Interviewer: The target is a DUF971 domain-containing protein from Chloroflexota, and the binder is a nanobody.
Target sequence: MTTDQKQTPLDIAIDLKQSEVRIKWQDGHTSVYALDFLRKNCPCALCEEERKKAEATPMYVMSPDLANALGELDPSRPAEKVGQYALQFFWTDGHRSGIYTYAYLRQLG
Starting nanobody: QVQLVESGGGLVQAGGSLRLSCTASGRSFSTAEAAWFRQAPGKEREFLATVEWLTDTTYYMDSVKGRFTISRDKGKNTVYLQMDSLKPEDTAVYYCTAKDLSPPWPRYWGQGTQVTVSS

A model of the two together, with the target as the first chain:
């Protein structure tokens, strides 16, 4: 299996009822992600910095914006493809800046 | 090695404006997302604004919303921070950061540029 096949989605399903995203990859693997897990792992600069602080300082208290993140998507527009390489999710807390590359998603699960 | 370089910092009076720029030094790369942070003396580095490169989707912290504008020039692979209505509490070192679109998707940080807002 090539790296390209492991990171090429064949099917992407967003199940708002089950609060999960499922991706079937070209190499035959299927990833299932809970929405709250995806939100906590947002790759944007803000979320990366907050996780870095929490890792470096175990008593770190998250900013209110992240502490109140619910892991819920806009039901009218939950996500969009970004080029051929990523997904952008539209969280109800207004957070939309994270670009989840397919390679990142595959690394997550 | 990739190094982001901020420019446009300096001394400005309260109520004034500055425009910060950020571009890569060394190896060029395609940007997935870029952001601005700042760190005031004795404080933690804080997030200000971010822009997604392809869709131009932006997000701002409330403390700067309406006063600061993040933008990018895809042709120059450059991100900007327009800072208006500056206050003394905006005094800080301002850092840009960008996520490389190419595997393994590293995040780069600049060395920072000083912005000083006098009363």
């Amino acid at each position: 299996m090539t790296t390209d096949q492991k990171q090429t989605p064949l099917d992407i399903a967003i199940d708002l009822k089950q609060s999960e995203v499922r991706i079937k990859w070209q190499d035959g693997h299927t990833s299932v992600y809970a929405l709250d897990f995806l939100r906590k792992n947002c790759p944007c600069a803000l979320c990366e910095e907050e996780r870095k602080k929490a890792e470096a300082t175990p008593m770190y208290v998250m900013s209110p914006d992240l502490a109140n993140a619910l892991g819920e998507l806009d039901p009218s527009r939950p996500a969009e493809k970004v080029g051929q390489y990523a997904l952008q999710f539209f969280w109800t807390d207004g957070h939309r800046s994270g670009i989840y590359t397919y390679a990142y998603l595959r690394q997550l699960g | 090695q990739v190094q982001l370089v901020e420019s446009g910092g300096g001394l400005v009076q309260a109520g004034g404006s500055l425009r910060l720029s950020c571009t890569a030094s060394g190896r060029s790369f395609s940007t997935a997302e870029a952001a601005w942070f700042r760190q005031a003396p004795g404080k933690e580095r804080e997030f200000l604004a971010t822009v997604e490169w392809l869709t131009d989707t932006t997000y701002y912290m409330d403390s700067v919303k309406g006063r600061f504008t993040i933008s990018r020039d895809k042709g120059k692979n450059t991100v900007y921070l327009q800072m208006d209505s500056l206050k003394p509490e905006d005094t800080a070192v301002y850092y840009c950061t960008a996520k490389d679109l190419s595997p393994p998707w590293p995040r780069y940080w600049g060395q920072g540029t000083q912005v000083t807002v006098s009363s």
Everything discussed here is computed, not measured: the structures are predicted, and the effect of each sequence change is inferred from how a structure prediction model rates the interface.

Interviewer: The first step is T57V. What does the old residue do?

Designer: Counting straight along the chain, Thr57 sits in CDR2, where it hydrogen-bonds to the target's Gln88 and packs against its Arg96. With valine there, predicted binding is unchanged, so the starting design remains the baseline. Val57 loses the hydrogen bond but still packs on Arg96. Valine is close to threonine in size, which probably explains why the packing survives.

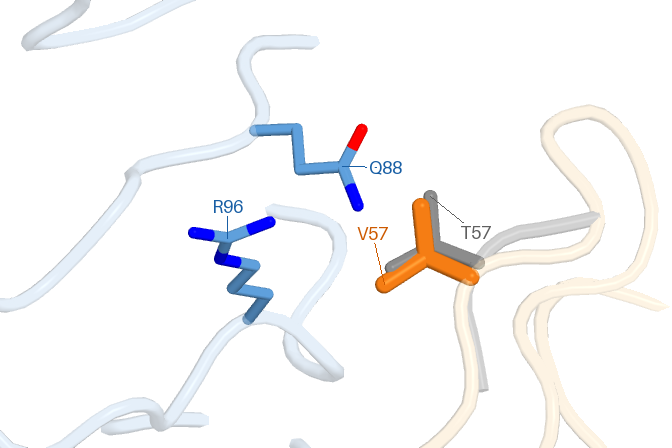
T57V in close-up, with the old side chain in gray, the new one in orange and the target's Gln88 and Arg96 in blue. Only one of the repeated predictions is pictured each time, with dashes for its possible hydrogen bonds; the discussion ignores those that don't recur across predictions.

Interviewer: Next, T55V, also in CDR2.

Designer: Thr55 makes only marginal contact with the target's Gln88. The substitution is predicted to stabilize the complex, by a plain margin, and V55 joins the baseline. Val55 now packs on the target's Val82, a match of two greasy side chains that likely helps. Other contacts appear too: the binder's Glu44 forms a salt bridge with Lys53, Glu52 packs on Gly98, and Tyr59 hydrogen-bonds to Asp65.

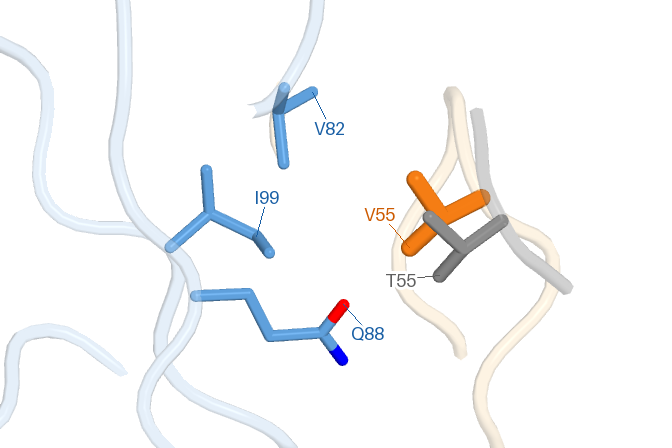
T55V in close-up, with the target's Val82, Gln88 and Ile99.

Interviewer: Then three at once: E52D/L54Y/L101Y.

Designer: In CDR2, Glu52 packs on the target's Ser97, Gly98 and Ile99 and hydrogen-bonds to the backbone of Gly98, while Leu54 packs on Val82 and Tyr85. In CDR3, Leu101 lightly brushes Tyr85 and Thr101. The triple change underperforms the baseline in silico, so it is dropped. Asp52 has no lasting contact, Tyr54 keeps Val82 but not Tyr85, and Tyr101 packs on Tyr85. Aspartate's shorter side chain may fall short of the loop, but the step cannot say which substitution does the harm.

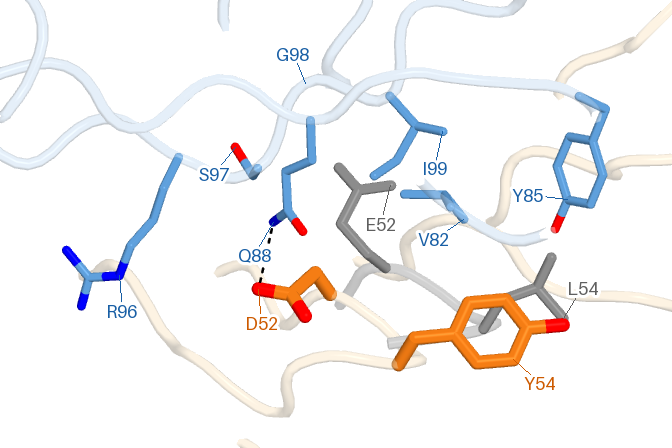
E52D and L54Y in close-up, with the target's Val82, Tyr85, Gln88, Arg96, Ser97, Gly98 and Ile99.

Interviewer: What about L101I by itself?

Designer: Leu101 is the CDR3 residue with slight contact to the target's Tyr85 and Thr101. Computed binding neither rises nor falls, and the baseline keeps its leucine. Ile101 packs on Tyr85. The two side chains are equally greasy and alike in size, so a neutral result is plausible.

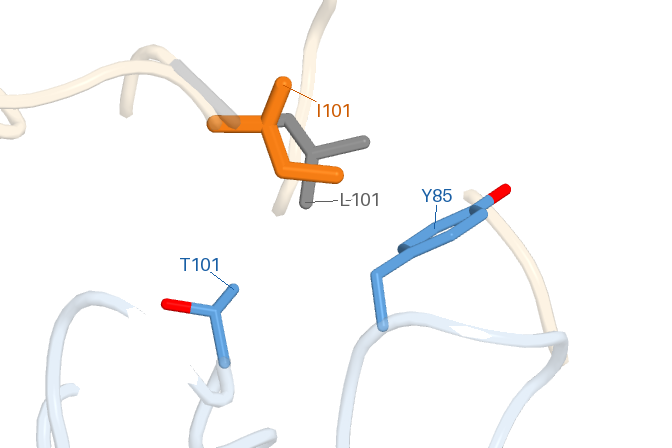
L101I in close-up, with the target's Tyr85 and Thr101.

Interviewer: The next step is K99Y.

Designer: Lys99, in CDR3, forms a salt bridge with the target's Glu48. Computed binding goes down sharply, and the substitution is rejected. Tyr99 packs on Pro43 instead. Tyrosine carries no positive charge to pair with Glu48, which is the likeliest cause. The CDR2 contacts shift as well: Glu52 gives up Gly98 for a hydrogen bond to Gln88, and Val55 no longer packs on Val82.

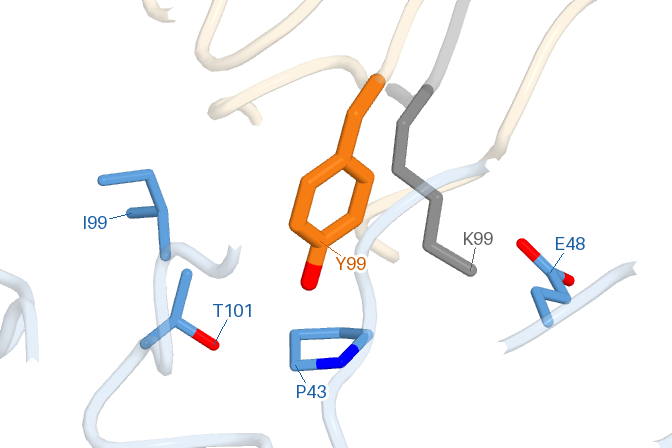
K99Y in close-up, with the target's Pro43, Glu48, Ile99 and Thr101.

Interviewer: And A35I?

Designer: Ala35 is in CDR1 and only grazes the target's Ala45. The larger side chain is computed to be strongly unfavorable, and Ala35 stays. Ile35 does pack on Ala45, and new contacts form elsewhere, including a salt bridge from Arg107 to Glu49. But Phe37 loses its packing on Ala45, Glu44 its salt bridge with Lys53, and Arg45 the hydrogen bond its backbone makes to Lys53. The added bulk probably disturbs the neighboring framework contacts.

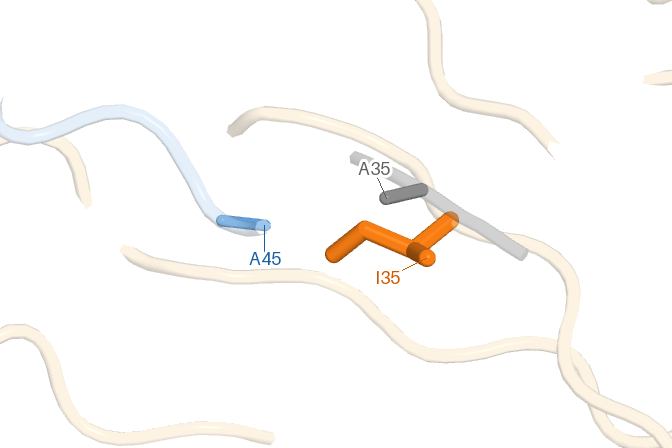
A35I in close-up, with the target's Ala45.

Interviewer: Now W105H, in CDR3.

Designer: Trp105 hydrogen-bonds to the target's Thr101 and packs on Ala103, Tyr104 and Gln107. Histidine outperforms it in silico by a plain margin, so H105 enters the baseline alongside V55. His105 keeps the hydrogen bond and packs on Thr101. Nearby, the binder's Pro103 now packs on Ala103, and Lys99 gains a hydrogen bond to the backbone of Pro43. A smaller ring that is still polar may leave room for these neighbors.

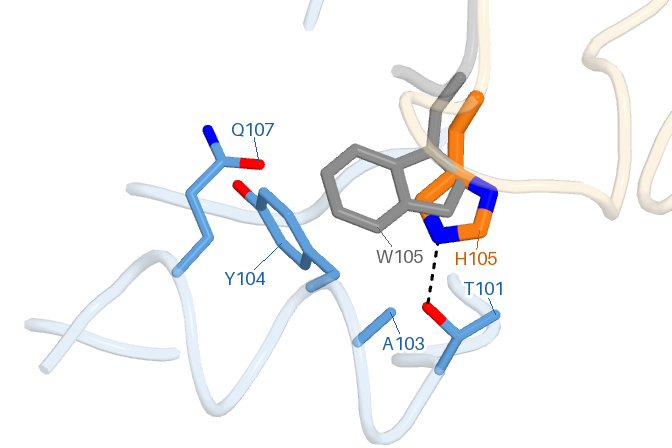
W105H in close-up, with the target's Thr101, Ala103, Tyr104 and Gln107.

Interviewer: With that baseline, what does A32L do?

Designer: Ala32, in CDR1, has no lasting contact with the target. Predicted binding is greatly reduced, and the baseline stands. Leu32 finds no steady partner either. Meanwhile His105 swaps its hydrogen bond to Thr101 for packing on Tyr104, and Glu52 loses Gly98. The likely problem is added greasy bulk that gains nothing while polar contacts nearby are lost.

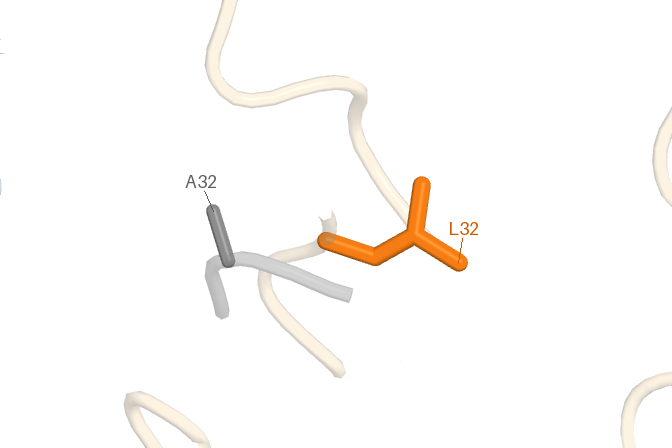
A32L in close-up, where no target residue is near enough to be drawn.

Interviewer: Back to position 99, with K99E.

Designer: Lys99 now has two roles, a salt bridge with the target's Glu48 and a hydrogen bond to the backbone of Pro43. The substitution is predicted to destabilize the complex, plainly though less severely than K99Y did, and lysine is kept. Glu99 hardly reaches Pro43. Its negative charge cannot pair with Glu48 and probably repels it.

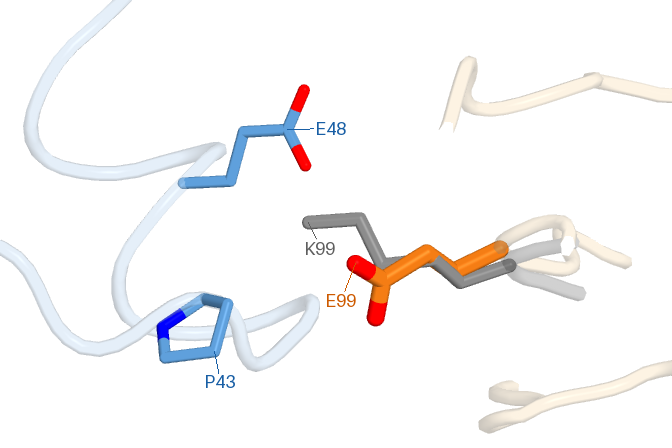
K99E in close-up, with the target's Pro43 and Glu48.

Interviewer: What about E52A?

Designer: Glu52 packs on the target's Ser97, Gly98 and Ile99 and hydrogen-bonds to Gly98's backbone. Removing most of that side chain leaves predicted binding about where it was, and the baseline retains glutamate. Ala52 still packs on Ser97 and Ile99. Ala32 picks up packing on Ile99, and Arg107 takes up the hydrogen bond to Pro43's backbone that Lys99 gives up. These gains may offset the loss of the Gly98 contact.

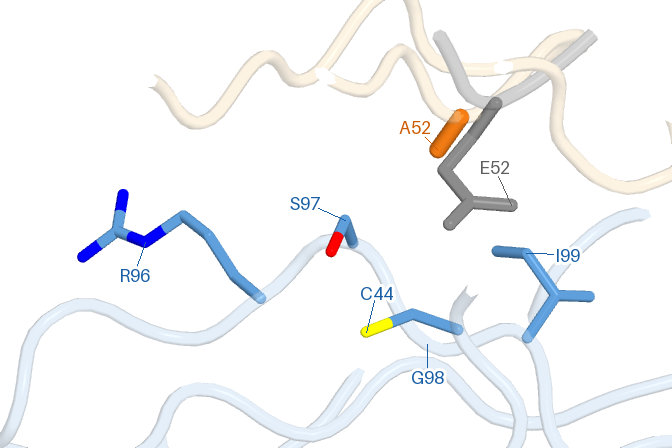
E52A in close-up, with the target's Cys44, Arg96, Ser97, Gly98 and Ile99.

Interviewer: Another triple: T57I/Y59H/L101G.

Designer: In CDR2, Thr57 hydrogen-bonds to the target's Gln88 and packs on Arg96, and Tyr59 hydrogen-bonds to Asp65. In CDR3, Leu101 packs on Tyr85. Together the changes are computed to be highly unfavorable, so none is carried forward. Ile57 and His59 make only faint contacts, and Gly101 makes none. Glycine has no side chain to pack with, which may contribute, but the three effects cannot be separated.

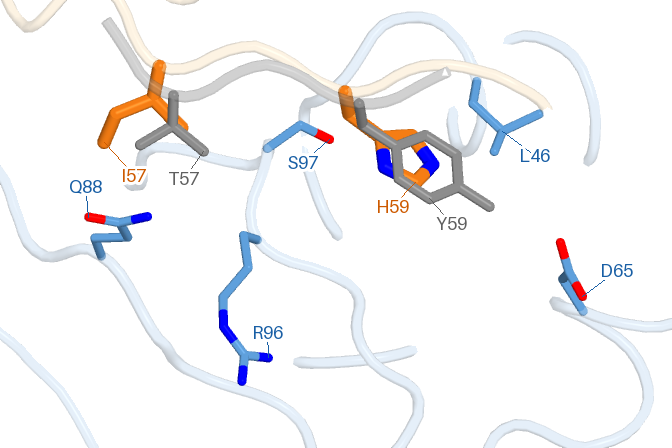
T57I and Y59H in close-up, with the target's Leu46, Asp65, Gln88, Arg96 and Ser97.

Interviewer: Next is E33I, in CDR1.

Designer: Glu33 packs on the target's Cys44 and Ala45, and its side chain hydrogen-bonds to Ala45's backbone. With isoleucine, computed binding falls steeply, and Glu33 remains. The model no longer places the binder reliably, so there are no new contacts to interpret. Isoleucine's side chain cannot make that hydrogen bond, a probable part of the loss.

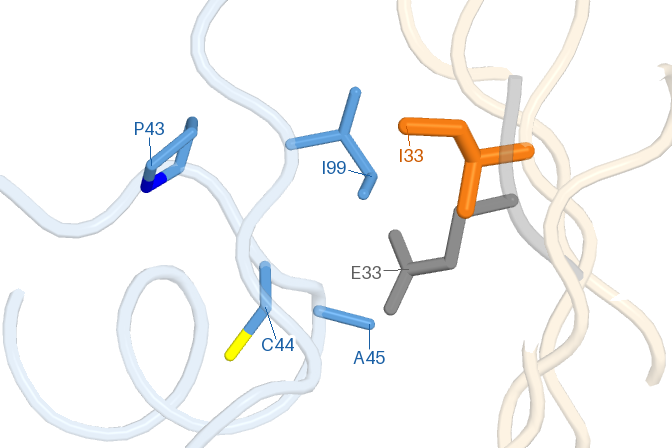
E33I in close-up, with the target's Pro43, Cys44, Ala45 and Ile99.

Interviewer: And T57R?

Designer: Thr57 still bonds to the target's Gln88 and packs on Arg96. Arginine underperforms it in silico, a plain drop, and the baseline is unchanged. Arg57 keeps the bond to Gln88 but loses the packing on Arg96 and comes near Arg77, another positive charge. That repulsion is a reasonable explanation. Val55 also loses Val82, and Lys99 loses Pro43's backbone.

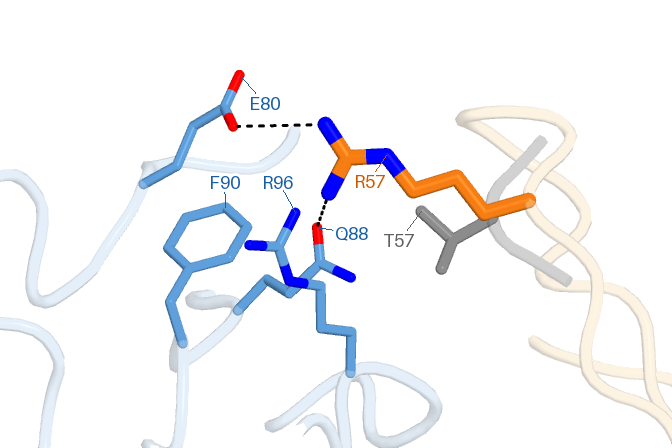
T57R in close-up, with the target's Glu80, Gln88, Phe90 and Arg96.

Interviewer: Then E33D/T97K/H105F.

Designer: Glu33 holds the target's Cys44 and Ala45, Thr97 in CDR3 just touches Ala45, and His105 hydrogen-bonds to and packs on Thr101. The combination is predicted to destabilize the complex severely, and all three are discarded. No trustworthy arrangement is predicted, so the contacts cannot explain the drop or divide the blame. Phenylalanine's side chain cannot hydrogen-bond to Thr101 as histidine does, which may be one factor.

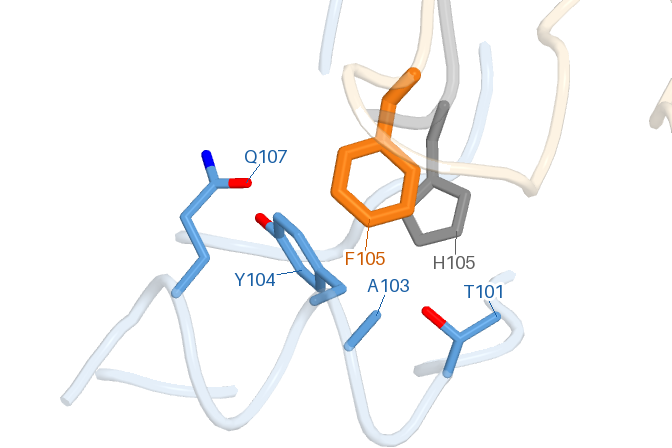
H105F in close-up, with the target's Thr101, Ala103, Tyr104 and Gln107.

Interviewer: Now R107P, in CDR3.

Designer: Arg107 packs on the target's Ala45 and forms a salt bridge with Glu48. Predicted binding is far lower with proline, and arginine stays. Pro107 makes no lasting contact, and although Phe47 gains packing on Ala45, that does not compensate. The loss of a positive charge opposite Glu48 is the likely reason.

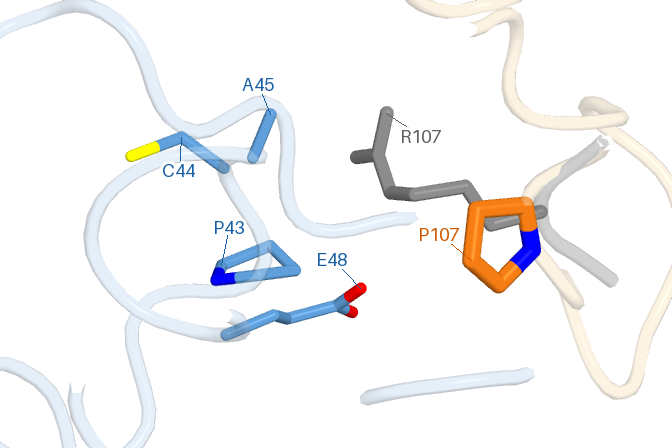
R107P in close-up, with the target's Pro43, Cys44, Ala45 and Glu48.

Interviewer: What happens with E33N/E52I/H105Y?

Designer: Glu33 contacts the target's Cys44 and Ala45, Glu52 the loop from Ser97 to Ile99, and His105 Thr101. The trio underperforms the baseline by a wide margin in silico and is set aside. Again the predicted placement is too uncertain to read. Asparagine lacks glutamate's charge and is shorter, which may matter, but nothing here isolates position 33.

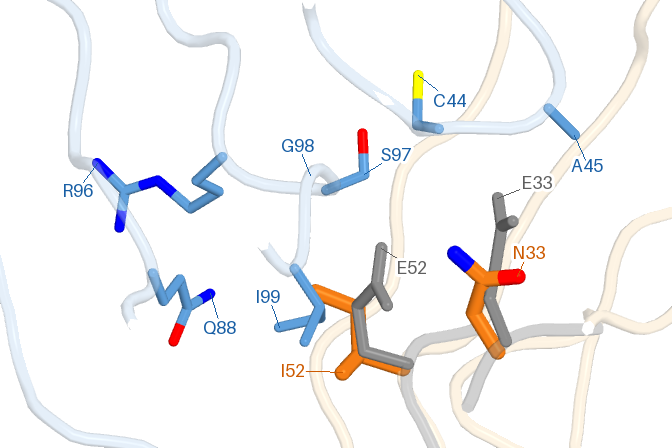
E33N and E52I in close-up, with the target's Cys44, Ala45, Gln88, Arg96, Ser97, Gly98 and Ile99.

Interviewer: The next step is S28T/A32L/T97K.

Designer: In CDR1, neither Ser28 nor Ala32 has a steady contact, and in CDR3 Thr97 barely meets the target's Ala45. Predicted binding is improved, plainly, and all three join V55 and H105 in the baseline. Thr28 still touches nothing, Leu32 packs on Ile99 and Thr101, and Lys97 forms a salt bridge with Glu48. Some contacts are lost, including Glu52's with Gly98. Since A32L alone did badly, its value seems to depend on its companions. The new opposite-charge pair may help, but no substitution can be credited separately.

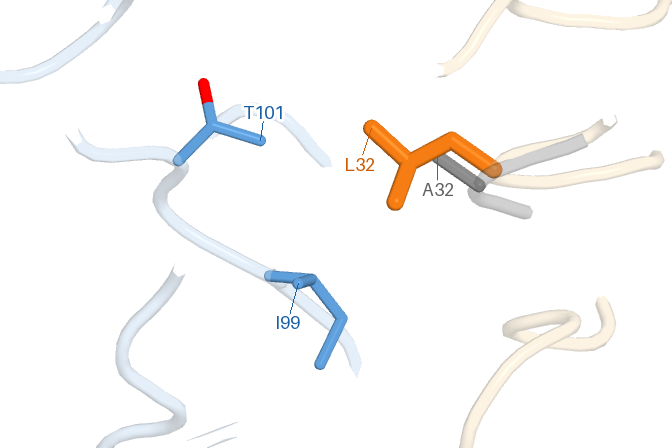
A32L, from the step S28T/A32L/T97K, in close-up with the target's Ile99 and Thr101.

Interviewer: From there, E33R/Y59D/K99R.

Designer: Glu33 still holds the target's Cys44 and Ala45, Tyr59 packs on Leu46 and hydrogen-bonds to Asp65, and Lys99 hydrogen-bonds to Pro43's backbone. Computed binding drops heavily, and the baseline is kept. The binder's position is not predicted dependably, so no contact accounts for the result. Asp59 would bring a negative charge toward Asp65, a possible penalty, but the three changes remain entangled.

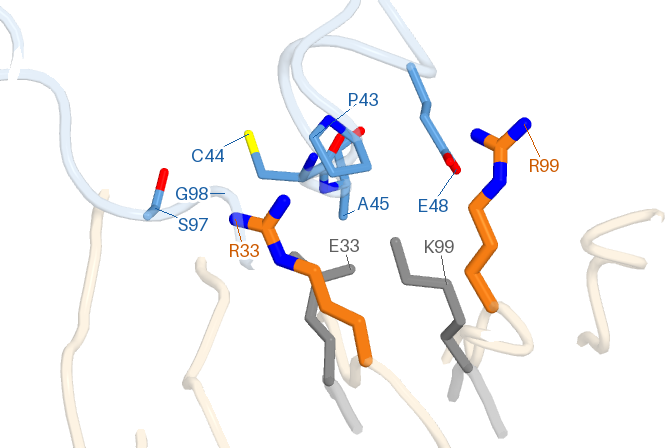
E33R and K99R laid onto the earlier design's pose, with the target's Pro43, Cys44, Ala45, Glu48, Ser97 and Gly98.

Interviewer: And L54M/T57R/R107K?

Designer: Leu54 packs on the target's Val82 and Tyr85, Thr57 bonds to Gln88 and packs on Arg96 and Ser97, and Arg107 forms a salt bridge with Glu48. The set is computed to be very unfavorable and is not adopted. With no dependable pose, the cause stays open. T57R was already unfavorable alone, so it may contribute here.

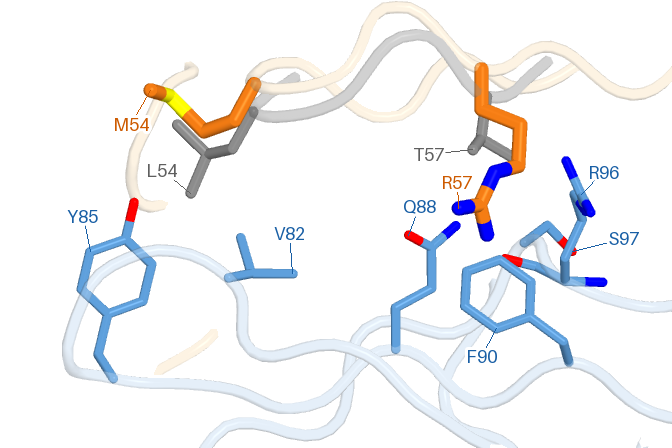
L54M and T57R laid onto the earlier design's pose, with the target's Val82, Tyr85, Gln88, Phe90, Arg96 and Ser97.

Interviewer: Which design comes out on top?

Designer: The baseline carrying S28T/A32L/T55V/T97K/W105H. Its predicted advantage over the start is large, and its interface is confidently modelled.
Final nanobody: QVQLVESGGGLVQAGGSLRLSCTASGRTFSTLEAAWFRQAPGKEREFLATVEWLVDTTYYMDSVKGRFTISRDKGKNTVYLQMDSLKPEDTAVYYCKAKDLSPPHPRYWGQGTQVTVSS

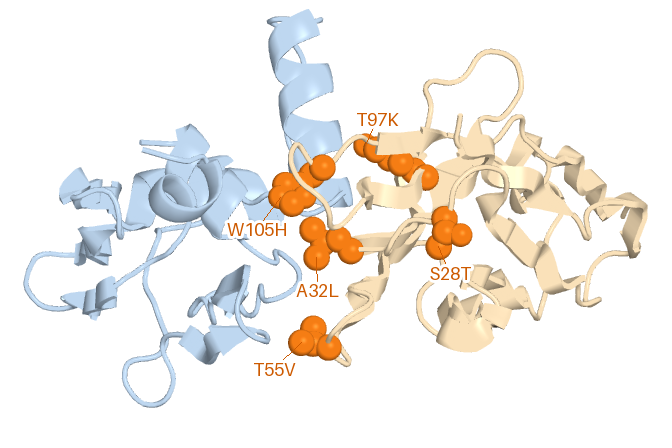
The whole final complex, with the target in pale blue, the binder in pale orange and the side chains that differ from the start as orange spheres.

Interviewer: So what does this target want from a binder?

Designer: The predictions favor an acid at position 33, where Glu33 meets the target's Cys44 and Ala45. Every replacement there fares far worse, though only isoleucine was tried alone.

They also favor positive charge facing Glu48. Arg107 and Lys97 supply it in the final design. Proline at 107 is strongly unfavorable, and Lys99, which also reaches Pro43's backbone, tolerates neither tyrosine nor glutamate.

Against Val82 and Tyr85, greasy side chains suit positions 54, 55 and 101. Valine at 55 is the clearest gain, and leucine and isoleucine are interchangeable at 101. Near Gln88 and Arg96, position 57 accepts threonine or valine, while arginine is disfavored. At 105, histidine beats tryptophan beside Thr101; phenylalanine and tyrosine appeared only in failing combinations.

Position 52 is forgiving, since alanine does as well as glutamate. Tyr59 meets Leu46 and Asp65, but it was never tested alone. Position 35 should stay small, and leucine at 32 is favored only in company with S28T and T97K.

What to avoid, then, is negative charge facing Glu48, extra positive charge near Arg77 and Arg96, and bulk beside Ala45 that disturbs the framework contacts.